# Design review of a nanobody against a bacterial MerR family transcriptional regulator

The starting design is a 114-residue nanobody that the model cannot place on the target with any confidence. The target is a bacterial MerR family transcriptional regulator, possibly just one domain of it. All structures and effects on binding here come from prediction, not from laboratory measurement.

Target sequence: MMKELMQGELLDEDVLMSINDLSHLCHIEPHFIIELVEYGVLEPRVDQREELFFSGENIGRIQTILRLTQDLEVNLSGAAVIVELLEELDKLRSKIHCLERHFNSK

Starting nanobody: QVQLVESGGGLVQAEGSLRLSCLVSGDFGLILRIGWYRQAPGKQREFVARIDVRGKIKYADSVRGRFTISKDNSKKTLYLQMGSLQPEDTAVYYCRLQGVDTYWGQGTQVTVSS

Computed backbone of the complex, before any changes:
Amino acid sequence: MMKELMQGELLDEDVLMSINDLSHLCHIEPHFIIELVEYGVLEPRVDQREELFFSGENIGRIQTILRLTQDLEVNLSGAAVIVELLEELDKLRSKIHCLERHFNSK
Amino acid sequence: QVQLVESGGGLVQAEGSLRLSCLVSGDFGLILRIGWYRQAPGKQREFVARIDVRGKIKYADSVRGRFTISKDNSKKTLYLQMGSLQPEDTAVYYCRLQGVDTYWGQGTQVTVSS
């Protein structure tokens, strides 16, 4: 996880970042971040004043996208689908684990 | 340079309708969101409606069902169709473009008389 990427601060799921913060942290251009939002890879959160920010889970998604596009040469459309599928698998695995604990505790 | 110019404001009777336009010009790059905000006298600026980069639309609860946001990309124009207007809708309405940078228009006054 990228918890220690910013000097003097612990970065996690609760850390709020601007587009420029995320761009600097992950060494990607701001326009690429907007493309990732367009493709549904990143989902900015919005505060009570409708100001946009990104949370720490976006770092992991960016890292996955970079591996898929750079290391495996998957195009961005394909990488976006893969990320969505990986997250759905994670959700299903979590449900299976929860059900197994329930049955085993019985 | 990026400019946002609102038009279509004015005085209207309660239960009336008004259509606001926002012309976007300049080199604004990719847009994350574009929308409408308003500020009544003595109050903080509040969200009204927006369209995001994926085409999703959101409305503030206070205007849902009465206002319709739309855009015409060929004319680079954002619209707000306002129906069933009430005196509490009286405000300066601002167009806002959010991308790498955020831009605001100068606003257009909407006044709803009882």

Residues are numbered sequentially along each chain, not by an antibody scheme. Every substitution is in the nanobody, and each round starts from the best design so far.

Round 1. The outcome of R96Y is a predicted loss of binding to the target. It replaces a positively charged CDR3 arginine with a neutral aromatic ring. Neither version has a reliable pose, so contacts cannot explain the loss, and the starting design stays.

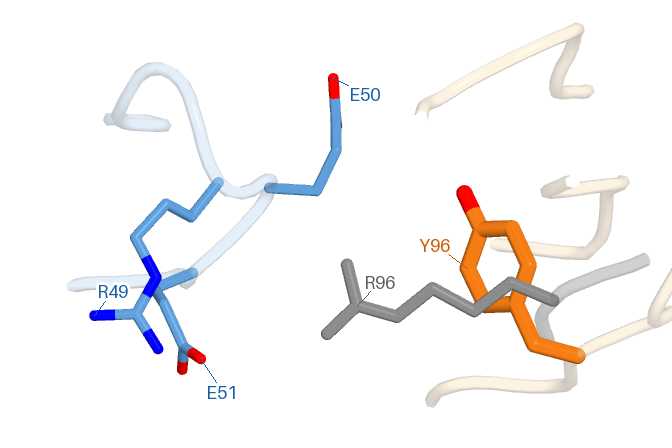
R96Y is shown near target Arg49, Glu50 and Glu51, with the old side chain in gray, the new one in orange and the target's residues in blue. These views use one predicted model apiece and draw its polar contacts as dashes; the text goes by what most predictions agree on, which may be fewer bonds.

Round 2. In the R96E variant, the modelled bond with the target is weaker than in the starting design. Again there is no dependable pose. Both a neutral and a negative replacement fall short, which may mean that a positive charge at position 96 suits this acidic target. Arg96 is kept.

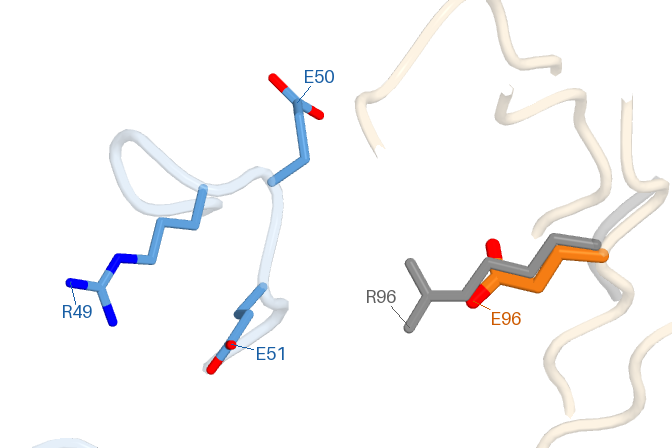
R96E is shown with target Arg49, Glu50 and Glu51.

Round 3. The prediction for L30D suggests better binding to the target. The nanobody now has a defined pose, in which Asp30 of CDR1 hydrogen bonds to target His31 and rests against target Ile34. A short polar side chain may suit this partly polar spot better than leucine does. L30D is carried forward.

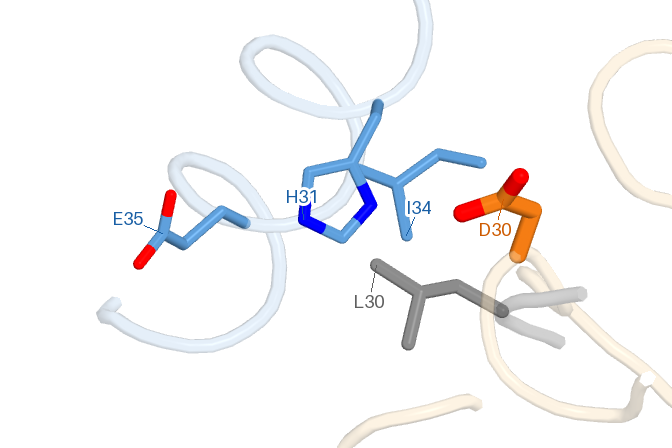
L30D is shown with target His31, Ile34 and Glu35.

Round 4. Under L32M and R54M, the interface is predicted to become much weaker. Before the change, Leu32 of CDR1 lies against a hydrophobic patch formed by target Ile34, Val37 and Leu52, while Arg54 of CDR2 lies against target Glu38. With the two methionines, the pose becomes uncertain. Losing leucine's branched shape or arginine's charge could each be responsible, and neither substitution is kept.

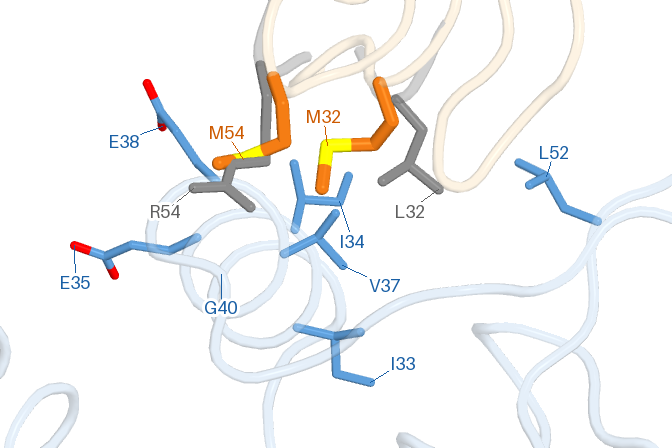
L32M and R54M are laid onto the earlier design's pose, with target Ile33, Ile34, Glu35, Val37, Glu38, Gly40 and Leu52.

Round 5. The outcome of R33L with R50N is no real change in predicted binding. Arg33 of CDR1 contacts target Val46 and Leu52, and holds target Glu50 through a salt bridge and a backbone hydrogen bond. Arg50 of CDR2 forms another salt bridge to that glutamate. In the variant, Leu33 retains only the Leu52 contact and Asn50 has no stable partner. Both salt bridges go at no apparent net cost, perhaps because exposed charge pairs gain little over interacting with water. The L30D design remains the best so far.

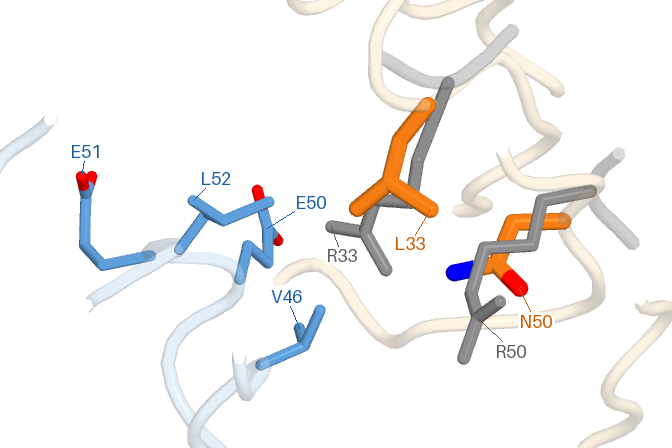
R33L and R50N are shown with target Val46, Glu50, Glu51 and Leu52.

Round 6. In the V100M variant, the computed bond with the target is weaker than in the best design so far. Val100 of CDR3 sits against target Pro30, whereas the methionine version cannot be placed reliably. A compact side chain may fit beside the proline ring better than a long, flexible one. Val100 stays.

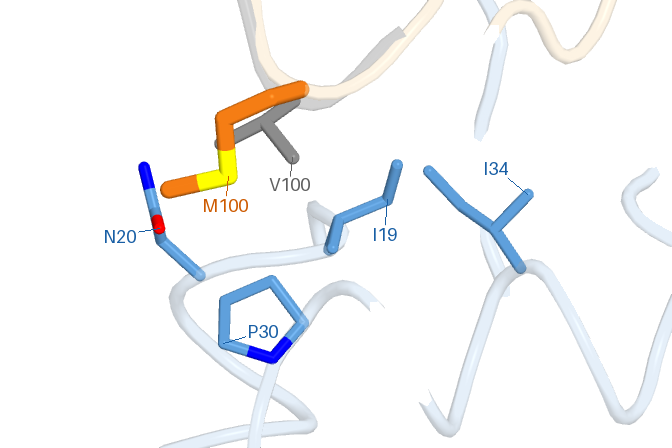
V100M is shown with target Ile19, Asn20, Pro30 and Ile34.

Round 7. Modelling V100W suggests poorer binding to the target. Trp100 still meets target Pro30, and the nanobody even adds contacts, from Asp30 to target His31 and from Arg96 to the backbone of target Glu50. The contacts therefore do not explain the loss. Taken with the methionine result, it suggests that position 100 does not reward extra bulk, and valine is retained.

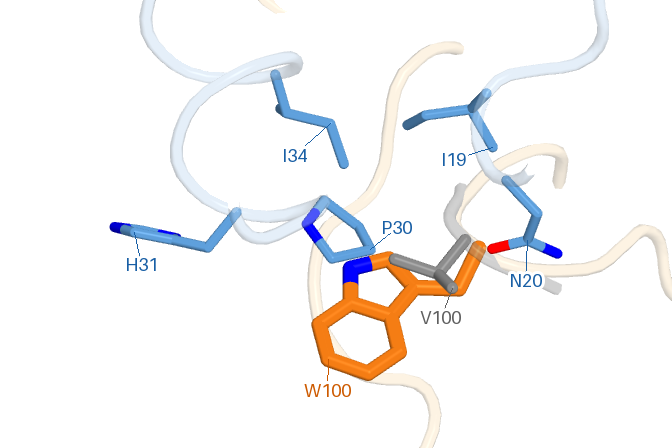
V100W is shown with target Ile19, Asn20, Pro30, His31 and Ile34.

Round 8. Under R54H and R96Y, the modelled interface becomes much weaker. In the best design so far, Arg54 rests on target Glu38 and Arg96 forms a salt bridge with target Glu51. The variant has no trustworthy pose. Removing two positive charges that face glutamates is a plausible cause, though their shares cannot be separated. Both arginines stay.

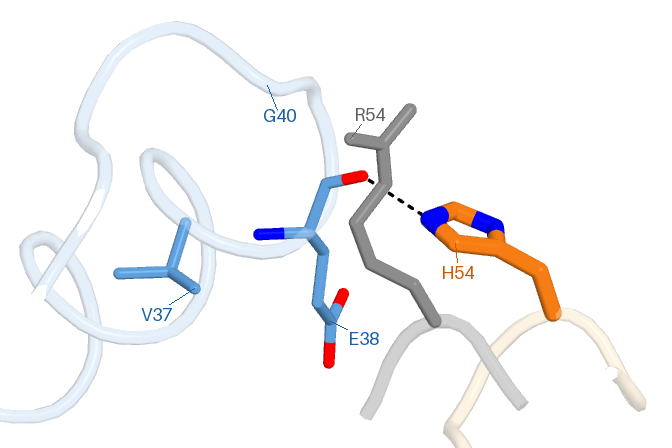
R54H is shown with target Val37, Glu38 and Gly40.

Round 9. The outcome of R50F is essentially unchanged predicted binding. The salt bridge from the nanobody's Arg50 to target Glu50 disappears and Phe50 finds no lasting contact, while Asp30 gains some packing against target His31. As in round 5, this salt bridge appears dispensable. The substitution offers no advantage and is not adopted.

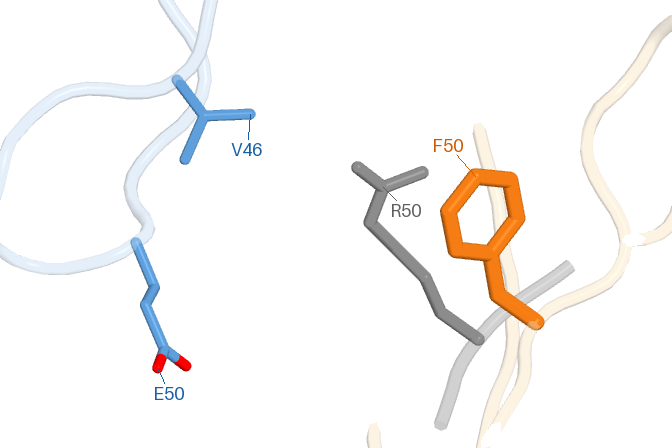
R50F is shown with target Val46 and Glu50.

Round 10. In the variant with G29H and I31N, the predicted bond with the target is far weaker than in the best design so far. Of these two CDR1 residues, Gly29 makes no consistent contact and Ile31 only grazes target Ile34, yet replacing them leaves the pose uncertain. Direct contacts explain little here. Glycine's backbone freedom or isoleucine's hydrophobic bulk may help shape the loop that presents Asp30 and Leu32. Both original residues are kept.

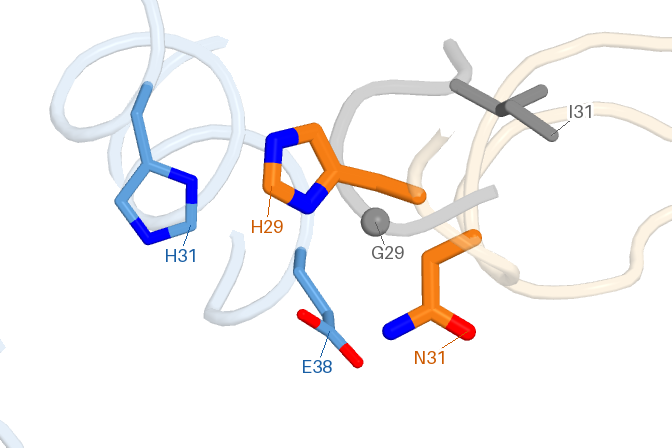
G29H and I31N are laid onto the earlier design's pose, with target His31 and Glu38.

Round 11. The prediction for R54T with R96K suggests much poorer binding. No reliable pose remains to replace the one in which Arg54 meets target Glu38 and Arg96 pairs with target Glu51. Lysine preserves the charge at position 96, but threonine gives up both charge and reach at position 54. The loss could stem from position 54, from a need for arginine's particular shape at 96, or from both. The pair is dropped.

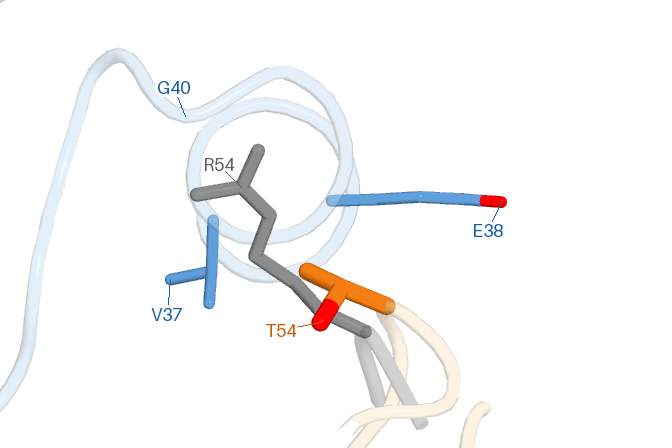
R54T is shown with target Val37, Glu38 and Gly40.

Round 12. Under R33H and V53T, the interface is expected to become weaker. His33 keeps contact with target Leu52 but loses Arg33's contacts with target Val46 and Glu50, while Arg96 picks up a hydrogen bond to the Glu50 backbone. In CDR2, Thr53 meets target Val37 and Glu38 just as Val53 does. Leu33 shed the same contacts in round 5 without a net penalty, so the cause may instead be the placing of polar groups, histidine's ring or threonine's hydroxyl, against hydrophobic surface. Neither is carried forward.

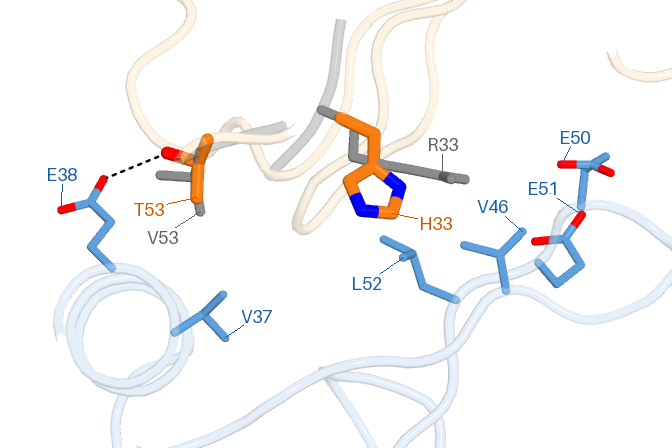
R33H and V53T are shown with target Val37, Glu38, Val46, Glu50, Glu51 and Leu52.

Round 13. The outcome of D30M with G99F is a large predicted loss of binding. Asp30, which hydrogen bonds to target His31 and touches target Ile34, becomes hydrophobic again. Gly99 of CDR3, which just brushes target Ile19 and Ile34, acquires a bulky ring. The pose is no longer dependable. Methionine may share the drawback of the original Leu30, or phenylalanine may crowd the interface, and both are discarded.

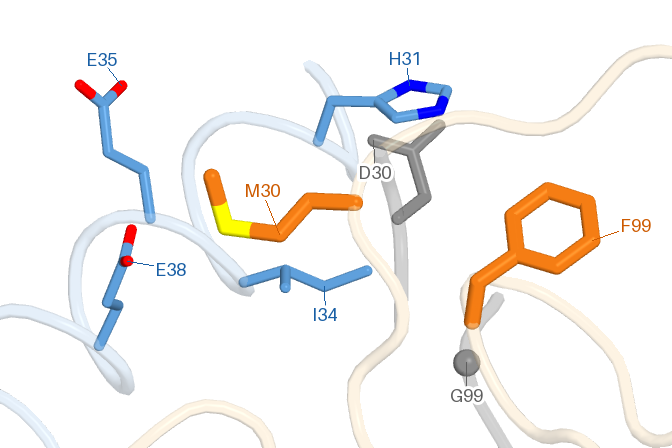
D30M and G99F are shown with target His31, Ile34, Glu35 and Glu38.

Round 14. In the R54N variant, the modelled bond with the target is weaker than in the best design so far. Asn54 still touches target Glu38, and Arg96 gains a hydrogen bond to the backbone of target Glu50, but the nanobody's Arg33 and Lys58 both lose their salt bridges to Glu50. This round isolates position 54, and it suggests that arginine's length or charge helps seat the nanobody as a whole. Arg54 stays.

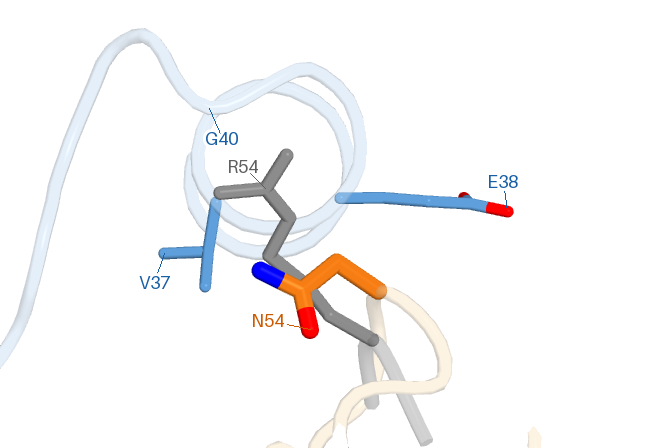
R54N is shown with target Val37, Glu38 and Gly40.

Round 15. Modelling D30S with K56R suggests better binding to the target. Ser30 keeps the contact with target Ile34 but not the hydrogen bond to His31, so that bond is evidently not essential. In CDR2, Lys56 has no stable partner, whereas Arg56 forms a salt bridge with target Glu43. Arg54 also adds contact with target Val37 and a hydrogen bond to the backbone of target Glu38. The new charge pair may help, as may removing a negative charge near an acidic surface. Both substitutions are carried forward.

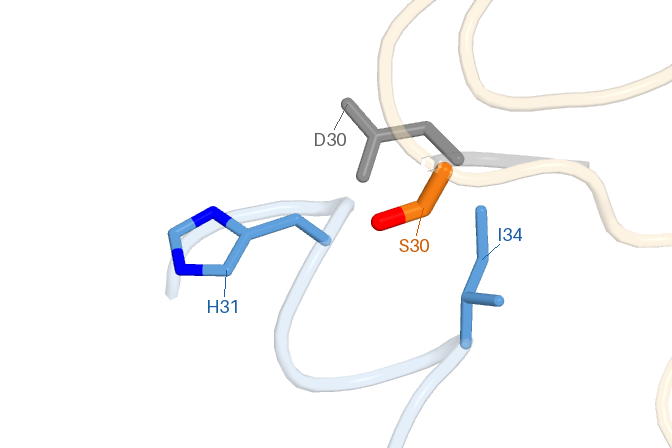
D30S is shown with target His31 and Ile34.

Round 16. Under R33F and V53I, the predicted interface becomes stronger. Phe33 only lightly touches target Val46 and Leu52 and gives up all of Arg33's interactions with target Glu50, which now takes a hydrogen bond from the nanobody's framework Tyr37. Ile53 covers target Val37 and Glu38 with a slightly larger side chain, and Val100 gains contact with target Ile19. Meanwhile, Arg54 leaves target Val37, Arg96 loses its salt bridge to target Glu51, and the nanobody's Gln98 loses a hydrogen bond to the Glu50 backbone. Read alongside round 12, the gain suggests a preference for hydrophobic side chains at one or both positions. Both substitutions are kept.

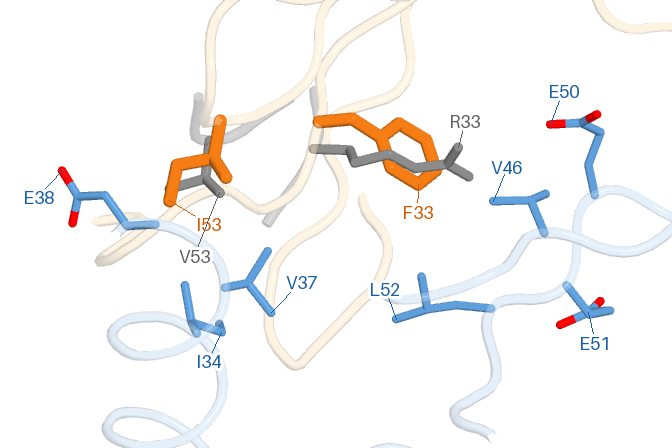
R33F and V53I are shown with target Ile34, Val37, Glu38, Val46, Glu50, Glu51 and Leu52.

The best design overall is the one from round 16, which differs from the start by L30S, R33F, V53I and K56R. It is predicted to bind far better than the starting nanobody, although its modelled interface carries only moderate confidence.

Final nanobody: QVQLVESGGGLVQAEGSLRLSCLVSGDFGSILFIGWYRQAPGKQREFVARIDIRGRIKYADSVRGRFTISKDNSKKTLYLQMGSLQPEDTAVYYCRLQGVDTYWGQGTQVTVSS

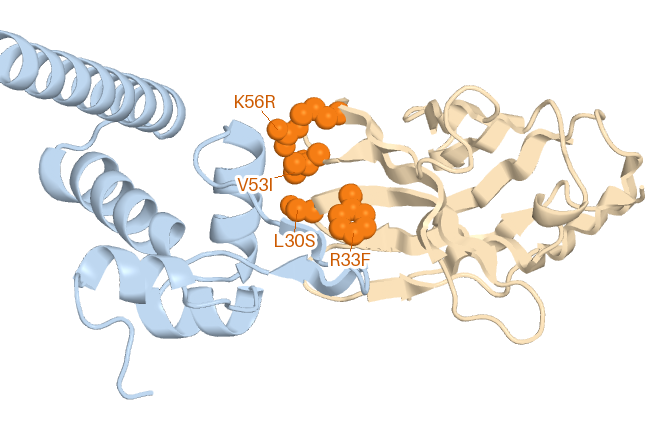
The final complex is shown with the target in pale blue, the nanobody in pale orange and the side chains that differ from the start as orange spheres.

The predictions favor a binder that covers the target's hydrophobic patch and meets the surrounding glutamates with positive or hydrogen-bonding groups. On the nanobody, Leu32 lies against target Ile34, Val37 and Leu52, with Ile53 alongside on Val37 and Glu38. Hydrophobic residues at 33 and 53 are favored as a pair. Position 30 does best with a small polar residue beside target Ile34, and position 100 with compact valine against target Ile19 and Pro30.

Around that patch, the predictions favor Arg54 against target Glu38 and Gly40, Arg56 paired with target Glu43, and Arg96, which ends up hydrogen bonded to the backbone of target Glu50. Glu50 also meets the nanobody's framework Tyr37 and Phe47 and forms a salt bridge with its Arg50, although that arginine appears replaceable in the earlier designs.

The clearest changes to avoid are replacing Arg54 or Arg96, enlarging Val100, and returning to leucine at position 30. Changes to Gly29, Ile31, Leu32 and Gly99, and the polar residues His33 and Thr53, are also disfavored, but the evidence for each comes only from paired substitutions.